We start with a 65-residue minibinder that lays a strand and a helix against its target, a phosphoribosyl transferase domain-containing protein from the Rhizobium/Agrobacterium group.

The target: MQSEMPLFGDAGRSLADELSALALRDPVIVVFSPQAVGFAFEAAQRLGCELDLLLVGYIPAPGHPDQVIGSVLDLAVPQVTVDENLARKFHVPPGYLNAERQHQLAELERLHLMYLGDDDPERHNHAGKDVVLLDDGIDAEVLNAVIKRFVDGGARSVRVMSSPSTGAQPIDDRTIAHLLKEARRIHRLLH

The starting design: MKLKYTLEASPKKAPIVVTINTDGKQGIWEVVLQNDKGEPLTEEELDKIFEEFLELIKLFKELRK

Backbone model:
Amino acid sequence: MQSEMPLFGDAGRSLADELSALALRDPVIVVFSPQAVGFAFEAAQRLGCELDLLLVGYIPAPGHPDQVIGSVLDLAVPQVTVDENLARKFHVPPGYLNAERQHQLAELERLHLMYLGDDDPERHNHAGKDVVLLDDGIDAEVLNAVIKRFVDGGARSVRVMSSPSTGAQPIDDRTIAHLLKEARRIHRLLH
Amino acid sequence: MKLKYTLEASPKKAPIVVTINTDGKQGIWEVVLQNDKGEPLTEEELDKIFEEFLELIKLFKELRK
Repeated sequence: MQSEMPLFGDAGRSLADELSALALRDPVIVVFSPQAVGFAFEAAQRLGCELDLLLVGYIPAPGHPDQVIGSVLDLAVPQVTVDENLARKFHVPPGYLNAERQHQLAELERLHLMYLGDDDPERHNHAGKDVVLLDDGIDAEVLNAVIKRFVDGGARSVRVMSSPSTGAQPIDDRTIAHLLKEARRIHRLLH
Repeated sequence: MKLKYTLEASPKKAPIVVTINTDGKQGIWEVVLQNDKGEPLTEEELDKIFEEFLELIKLFKELRK
């Protein structure tokens, strides 16, 4: 048995061990935060499975930055969701939702280019795969929409697990992008 | 806590089984969506299922806090 020096603590190894016990056939690990990429990469390497980052943008209530009233998913056709009851409750002004939607789309495009590079319309296509979603505290409506999207897209199964609490140090954007690219390269070589 | 919840989207198709597992100790929880045959559902069937499922997700995210 060789000693390993994990880049991101034991979280990636623990996740890989738990997933291995499930006898998944063609797993893909999906994360929603760039900061989860490190331990997810370690888990994906140990399992020999795919790793995918699905970016989410949030629309806050005006004047209440901690109150989410809508979201944008970075899919090939971006998916925008607004909670109409909350928008009414916070008296959202005319034009606010359209302006915030455009702002979040622009930010998602920037982050997409930074972490994922060129557009790939098949990036989030996981038909026939066992999808594992690592929930790091995303909004319940977003999680529901993502699960529905993968079920509708023909995933073999969709499983939600909490992202581990590791106390891991933040990793920089260039490392995140490198790990995502490396995970795709390794998976293509093994399959 | 283990909950098993069965959704029937259509009389002609196998139901979707929702299984939720939680150990509670480390904030780990698991939601598994499967049907007996793995057949695709219509958009209307999915909408109906996911209206109910959203309320379940909200419940479980609150219980984990």

Every interface here is modelled, and every effect on binding is computed from those models rather than measured.

The binder's third strand pairs with a target strand, backbone to backbone, at V158 and V160. Its helix runs along the target's helix, from A140 to D152, and reaches target D135. From here on, residues numbered above 65 are the target's, and the rest are the binder's unless I say otherwise. Each design is compared with the best so far, which I call the baseline.

## Design 1: V31->I

V31, in the pairing strand, rests on V160 and shares a backbone hydrogen bond with it. Against the baseline, the V31->I variant wins on predicted affinity, and we keep it.

Isoleucine contacts I147 and pairs with V158, while G27 loses its backbone bond to S162. The strand seems to slide, so the gain may owe as much to placement as to the extra carbon.

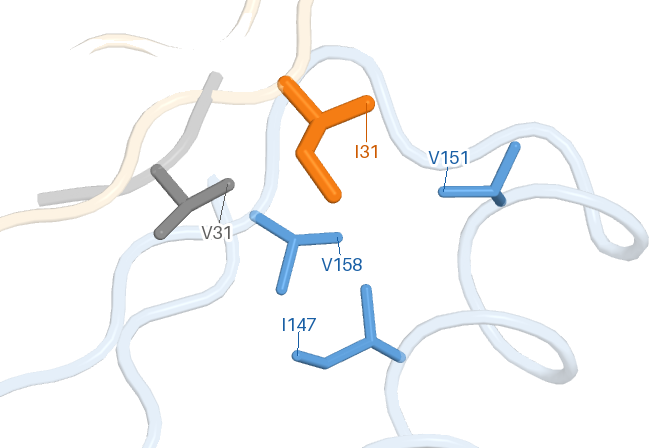
V31->I near target I147, V151 and V158, with the old binder laid onto the new pose, the old side chain gray, the new one orange and target residues blue. These views use one predicted model apiece and draw its polar contacts as dashes; a bond that most other predictions lack is treated as absent in the text.

## Design 2: K61->R

Near the end of the helix, K61 forms a salt bridge with D135, hydrogen-bonds to the I138 backbone and touches A140. Due to K61->R, the predicted interaction is reinforced, so arginine stays.

Both polar contacts survive, and L54 gains a backbone hydrogen bond to N144. Arginine's broad guanidinium group may serve an acid and a carbonyl together more easily than lysine can.

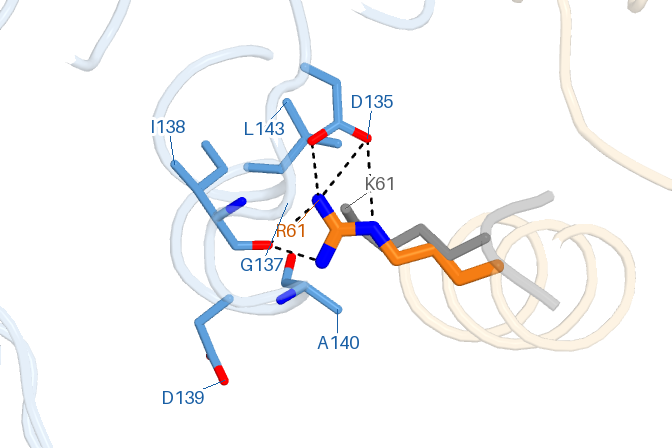
K61->R beside target D135, I138 and A140.

## Design 3: L46->N

At the helix's other end, L46 leans against D152. In the presence of L46->N, modelled binding appears greatly diminished.

Asparagine hydrogen-bonds to D152, but the L54 bond to N144 disappears. A hydrogen bond that competes with water probably repays little of the lost nonpolar contact. Leucine stays.

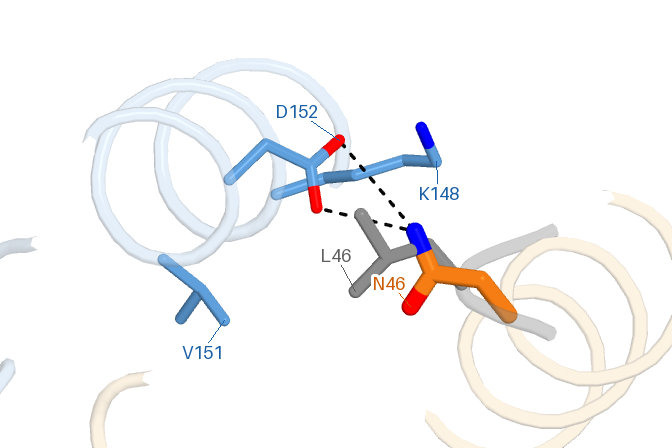
L46->N beside target K148, V151 and D152.

## Design 4: L46->K

Now the same leucine, next to the acidic D152, becomes positively charged. If the binder is given L46->K, it is expected to bind the target far worse.

Lysine does form a salt bridge with D152. Meanwhile, E43 pairs with K148 but approaches the like-charged D152, and the L54 bond to N144 goes again. In this setting, those costs may outweigh the new charge pairs. We keep leucine.

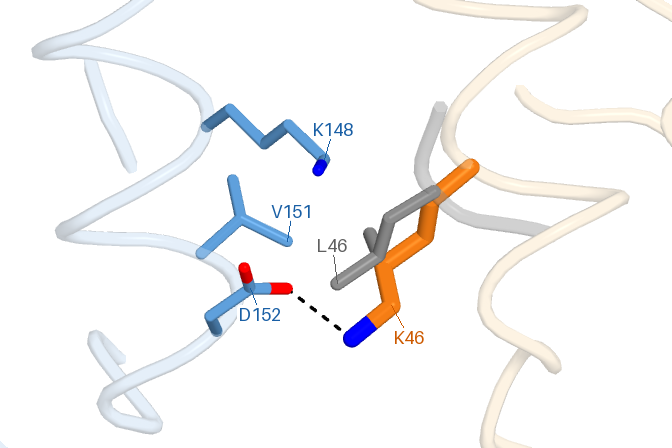
L46->K beside target K148, V151 and D152.

## Design 5: I31->Q

Back on the strand, the current baseline has I31 pairing with V160, so the strand's alignment varies between models. I31->Q is predicted to be a major setback.

The variant cannot be placed reliably on the target, leaving no contacts to interpret. Plausibly, a polar amide is unwelcome among these nonpolar side chains. The baseline stands.

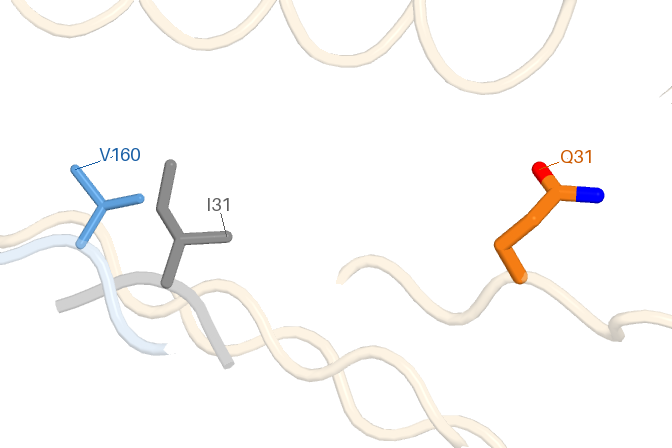
I31->Q near target V160, with the variant laid onto the earlier design's pose.

## Design 6: K58->Y

In the baseline, K58 on the helix only grazes A140 and E141. Relative to that design, K58->Y gives a roughly equivalent binder, by prediction.

Tyrosine settles against A140 without evident benefit, which suggests a peripheral position. We stay with lysine.

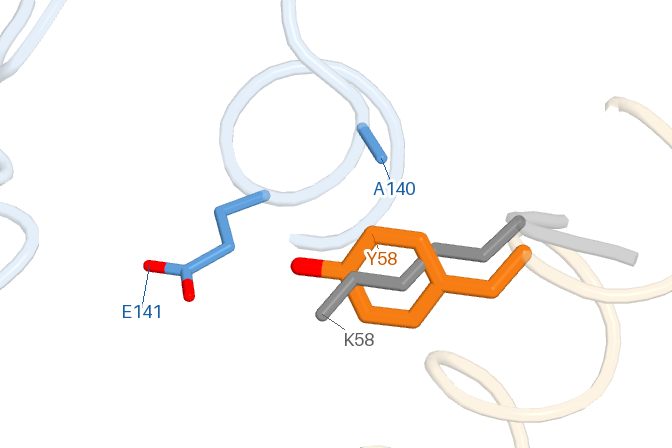
K58->Y beside target A140 and E141.

## Design 7: L54->A

In mid-helix, L54 covers A140, E141 and N144, with a backbone hydrogen bond to the last. Against the baseline, the L54->A variant loses heavily on computed affinity.

Alanine touches only N144, and a new contact between L33 and V151 does not compensate. A methyl group is probably too short to cover this patch, so leucine remains.

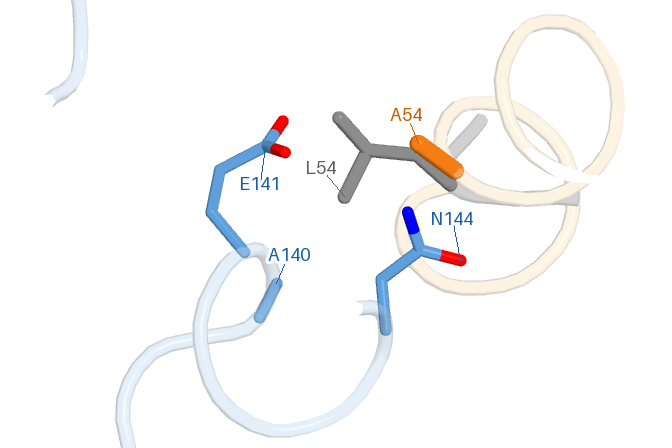
L54->A against target A140, E141 and N144.

## Design 8: F53->Q

Its neighbour F53 rests on I147. Due to F53->Q, the predicted interaction is badly undermined.

Glutamine still touches I147 and adds a hydrogen bond to N144, and L33 reaches V151, but L54 loses its own bond to N144. The likely cost is stripping water from an amide beside a hydrophobic surface. The edit is dropped.

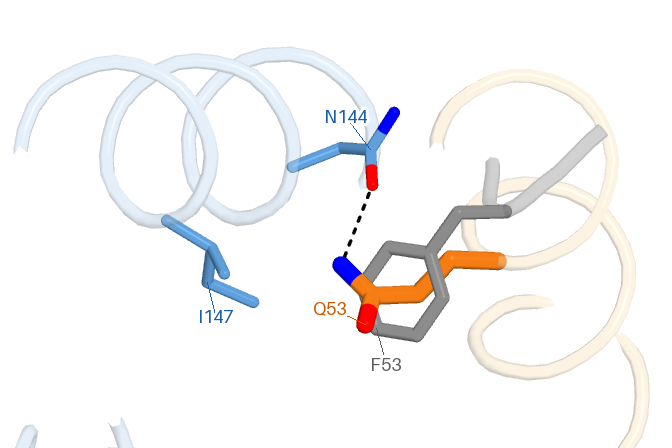
F53->Q beside target N144 and I147.

## Design 9: F50->D

One helical turn away, F50 spreads over N144, I147, K148 and V151 and has a backbone hydrogen bond to N144. In the presence of F50->D, computed binding appears sharply diminished.

No dependable bound arrangement emerges. Presumably a short, charged side chain cannot replace that broad nonpolar contact, even with K148 nearby. We keep phenylalanine.

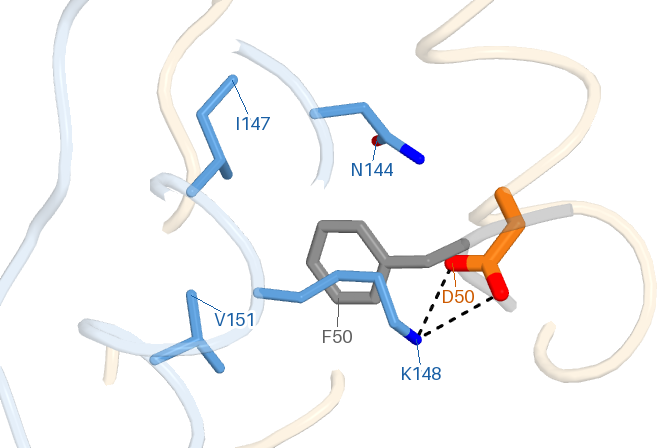
F50->D with target N144, I147, K148 and V151.

## Design 10: F53->V

We return to F53, whose ring lies on I147. If the binder is given F53->V, it is expected to bind the target better, and this becomes the baseline.

Valine merely brushes N144. The new contacts are elsewhere: Q26, in a loop, meets the target's E18 and M161 and pairs with the S162 backbone. A smaller side chain that stays nonpolar may let the binder seat itself differently.

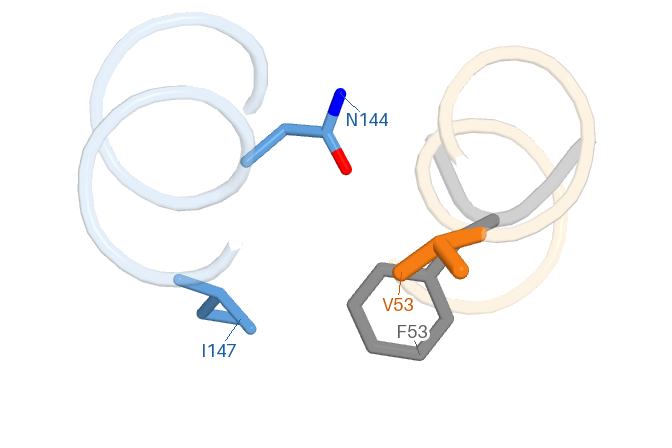
F53->V beside target N144 and I147.

## Design 11: I31->V

I31 now touches I147 and pairs with V158. I31->V, which restores the starting residue, is a predicted improvement, and we carry it forward.

Valine keeps both contacts, while V32 picks up S157 and L46 picks up K148. Since isoleucine is favored in the first design, the preference seems to depend on context. With R61 and V53 present, the extra carbon may no longer be useful.

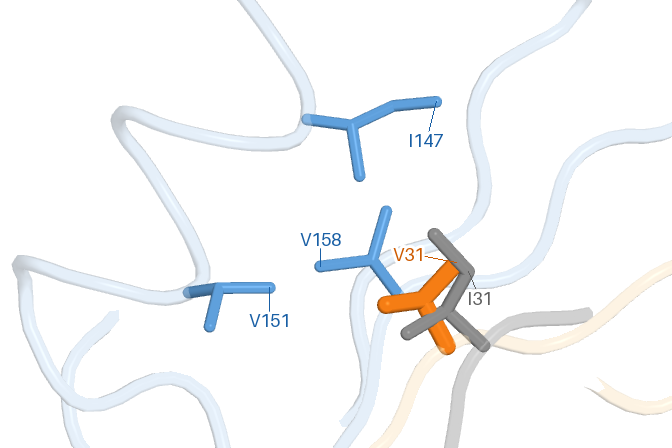
I31->V near target I147, V151 and V158.

## Design 12: W29->L/N35->K

On the strand, W29 touches I147 and V160 and pairs with the V160 backbone. N35, in a loop, has no consistent partner. Relative to the baseline, W29->L/N35->K makes a better predicted binder, and both edits stay.

Leucine holds on to V160 but gives up I147, F60 now reaches V160, and K35 skims G154. Removing the bulky indole may make room for F60, but we cannot assign the gain to either edit alone.

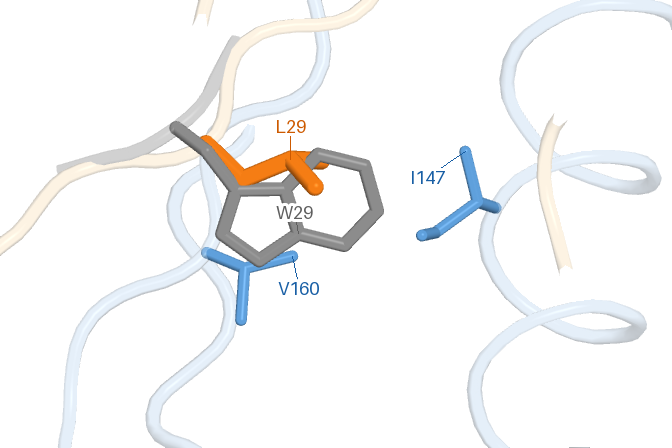
W29->L beside target I147 and V160.

## Design 13: F50->L

In this baseline, F50 lies over I147, K148 and V151. Against it, the F50->L variant roughly ties on predicted affinity, so the edit is not kept.

Leucine retains K148 and the backbone bond to N144. E43 pairs with K148 while nearing D152, and both the L54 bond to N144 and the R64 bridge to D135 vanish. Those losses do not explain a tie, but the aromatic ring seems dispensable.

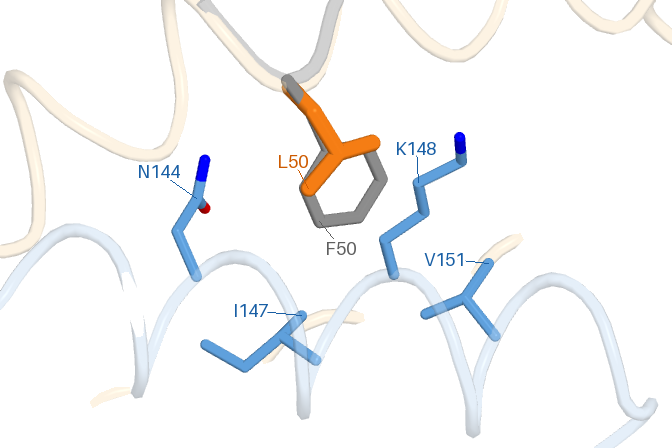
F50->L with target N144, I147, K148 and V151.

## Design 14: V31->L/L46->K

V31 contacts I147 and pairs with V158, while L46 lies against K148 and D152. With V31->L/L46->K, the predicted interaction is essentially undisturbed, and the baseline stays.

L31 keeps valine's contacts, and K46 bridges to D152. E43 again sits by K148 and D152, L54 loses its N144 bond, and K25 gains a backbone hydrogen bond to the target's E18. Recall how costly L46->K is in design 4. Either L31 or the intervening edits may cushion it, and we cannot tell which.

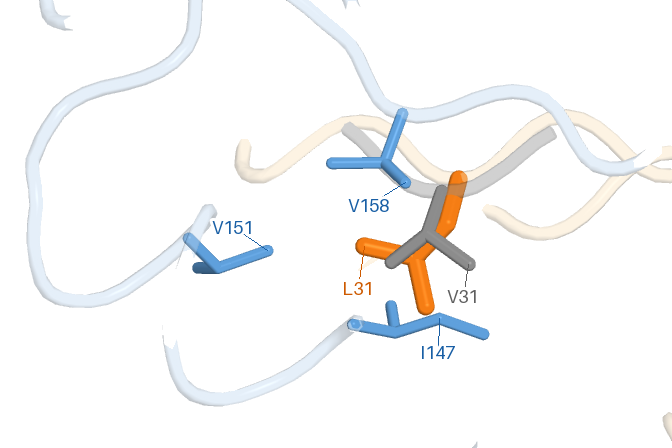
V31->L near target I147, V151 and V158.

## Design 15: F50->M

Here F50, over I147, K148 and V151, gives way to a flexible side chain. In the presence of F50->M, modelled binding appears largely unaffected.

Methionine covers N144, I147 and K148 and keeps the backbone bond, though it loses V151. Nonpolar bulk again seems sufficient. Phenylalanine stays.

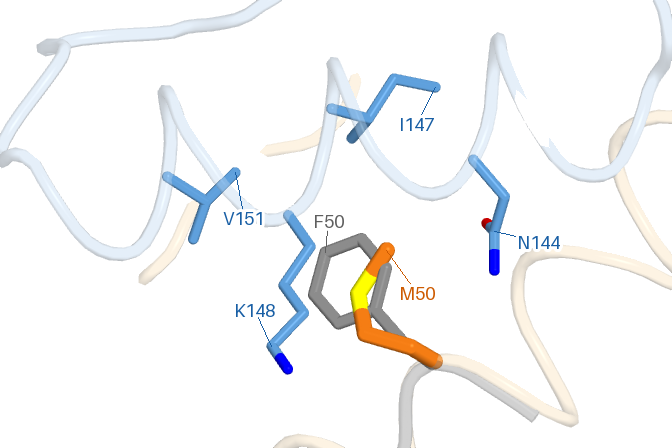
F50->M with target N144, I147, K148 and V151.

## What this target wants

The best overall is design 12, which carries W29->L/N35->K/F53->V/K61->R. It has a confidently modelled interface and is predicted to bind far better than the start.

Its sequence: MKLKYTLEASPKKAPIVVTINTDGKQGILEVVLQKDKGEPLTEEELDKIFEEVLELIKLFRELRK

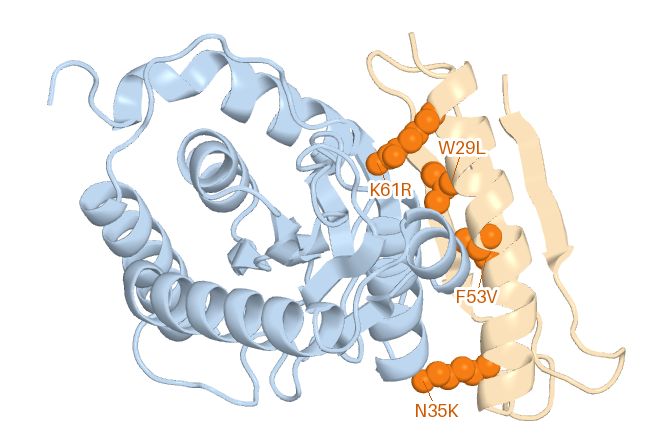
The whole final complex, with the target pale blue, the binder pale orange and the side chains that differ from the start as orange spheres.

The predictions favor a strand that pairs with target V160 and V158 through binder positions 29 and 31. Position 31 suits a branched nonpolar residue whose best size depends on context. Leucine at 29 is supported only together with lysine at 35.

Along the helix, they favor nonpolar cover of the target from A140 to D152: leucine at 46 and 54, phenylalanine, leucine or methionine at 50, and the smaller valine at 53. Arginine is preferred to lysine at 61, facing D135, while 58 accepts lysine or tyrosine. Salt bridges from E30 to R159, D47 to K148 and R64 to D135 frame the interface, though none of those residues is edited here.

They argue against glutamine at 31 or 53, aspartate at 50, alanine at 54 and asparagine at 46, and they make lysine at 46 a risk. On this surface, a new hydrogen bond or salt bridge is an unreliable substitute for well-fitted nonpolar contact.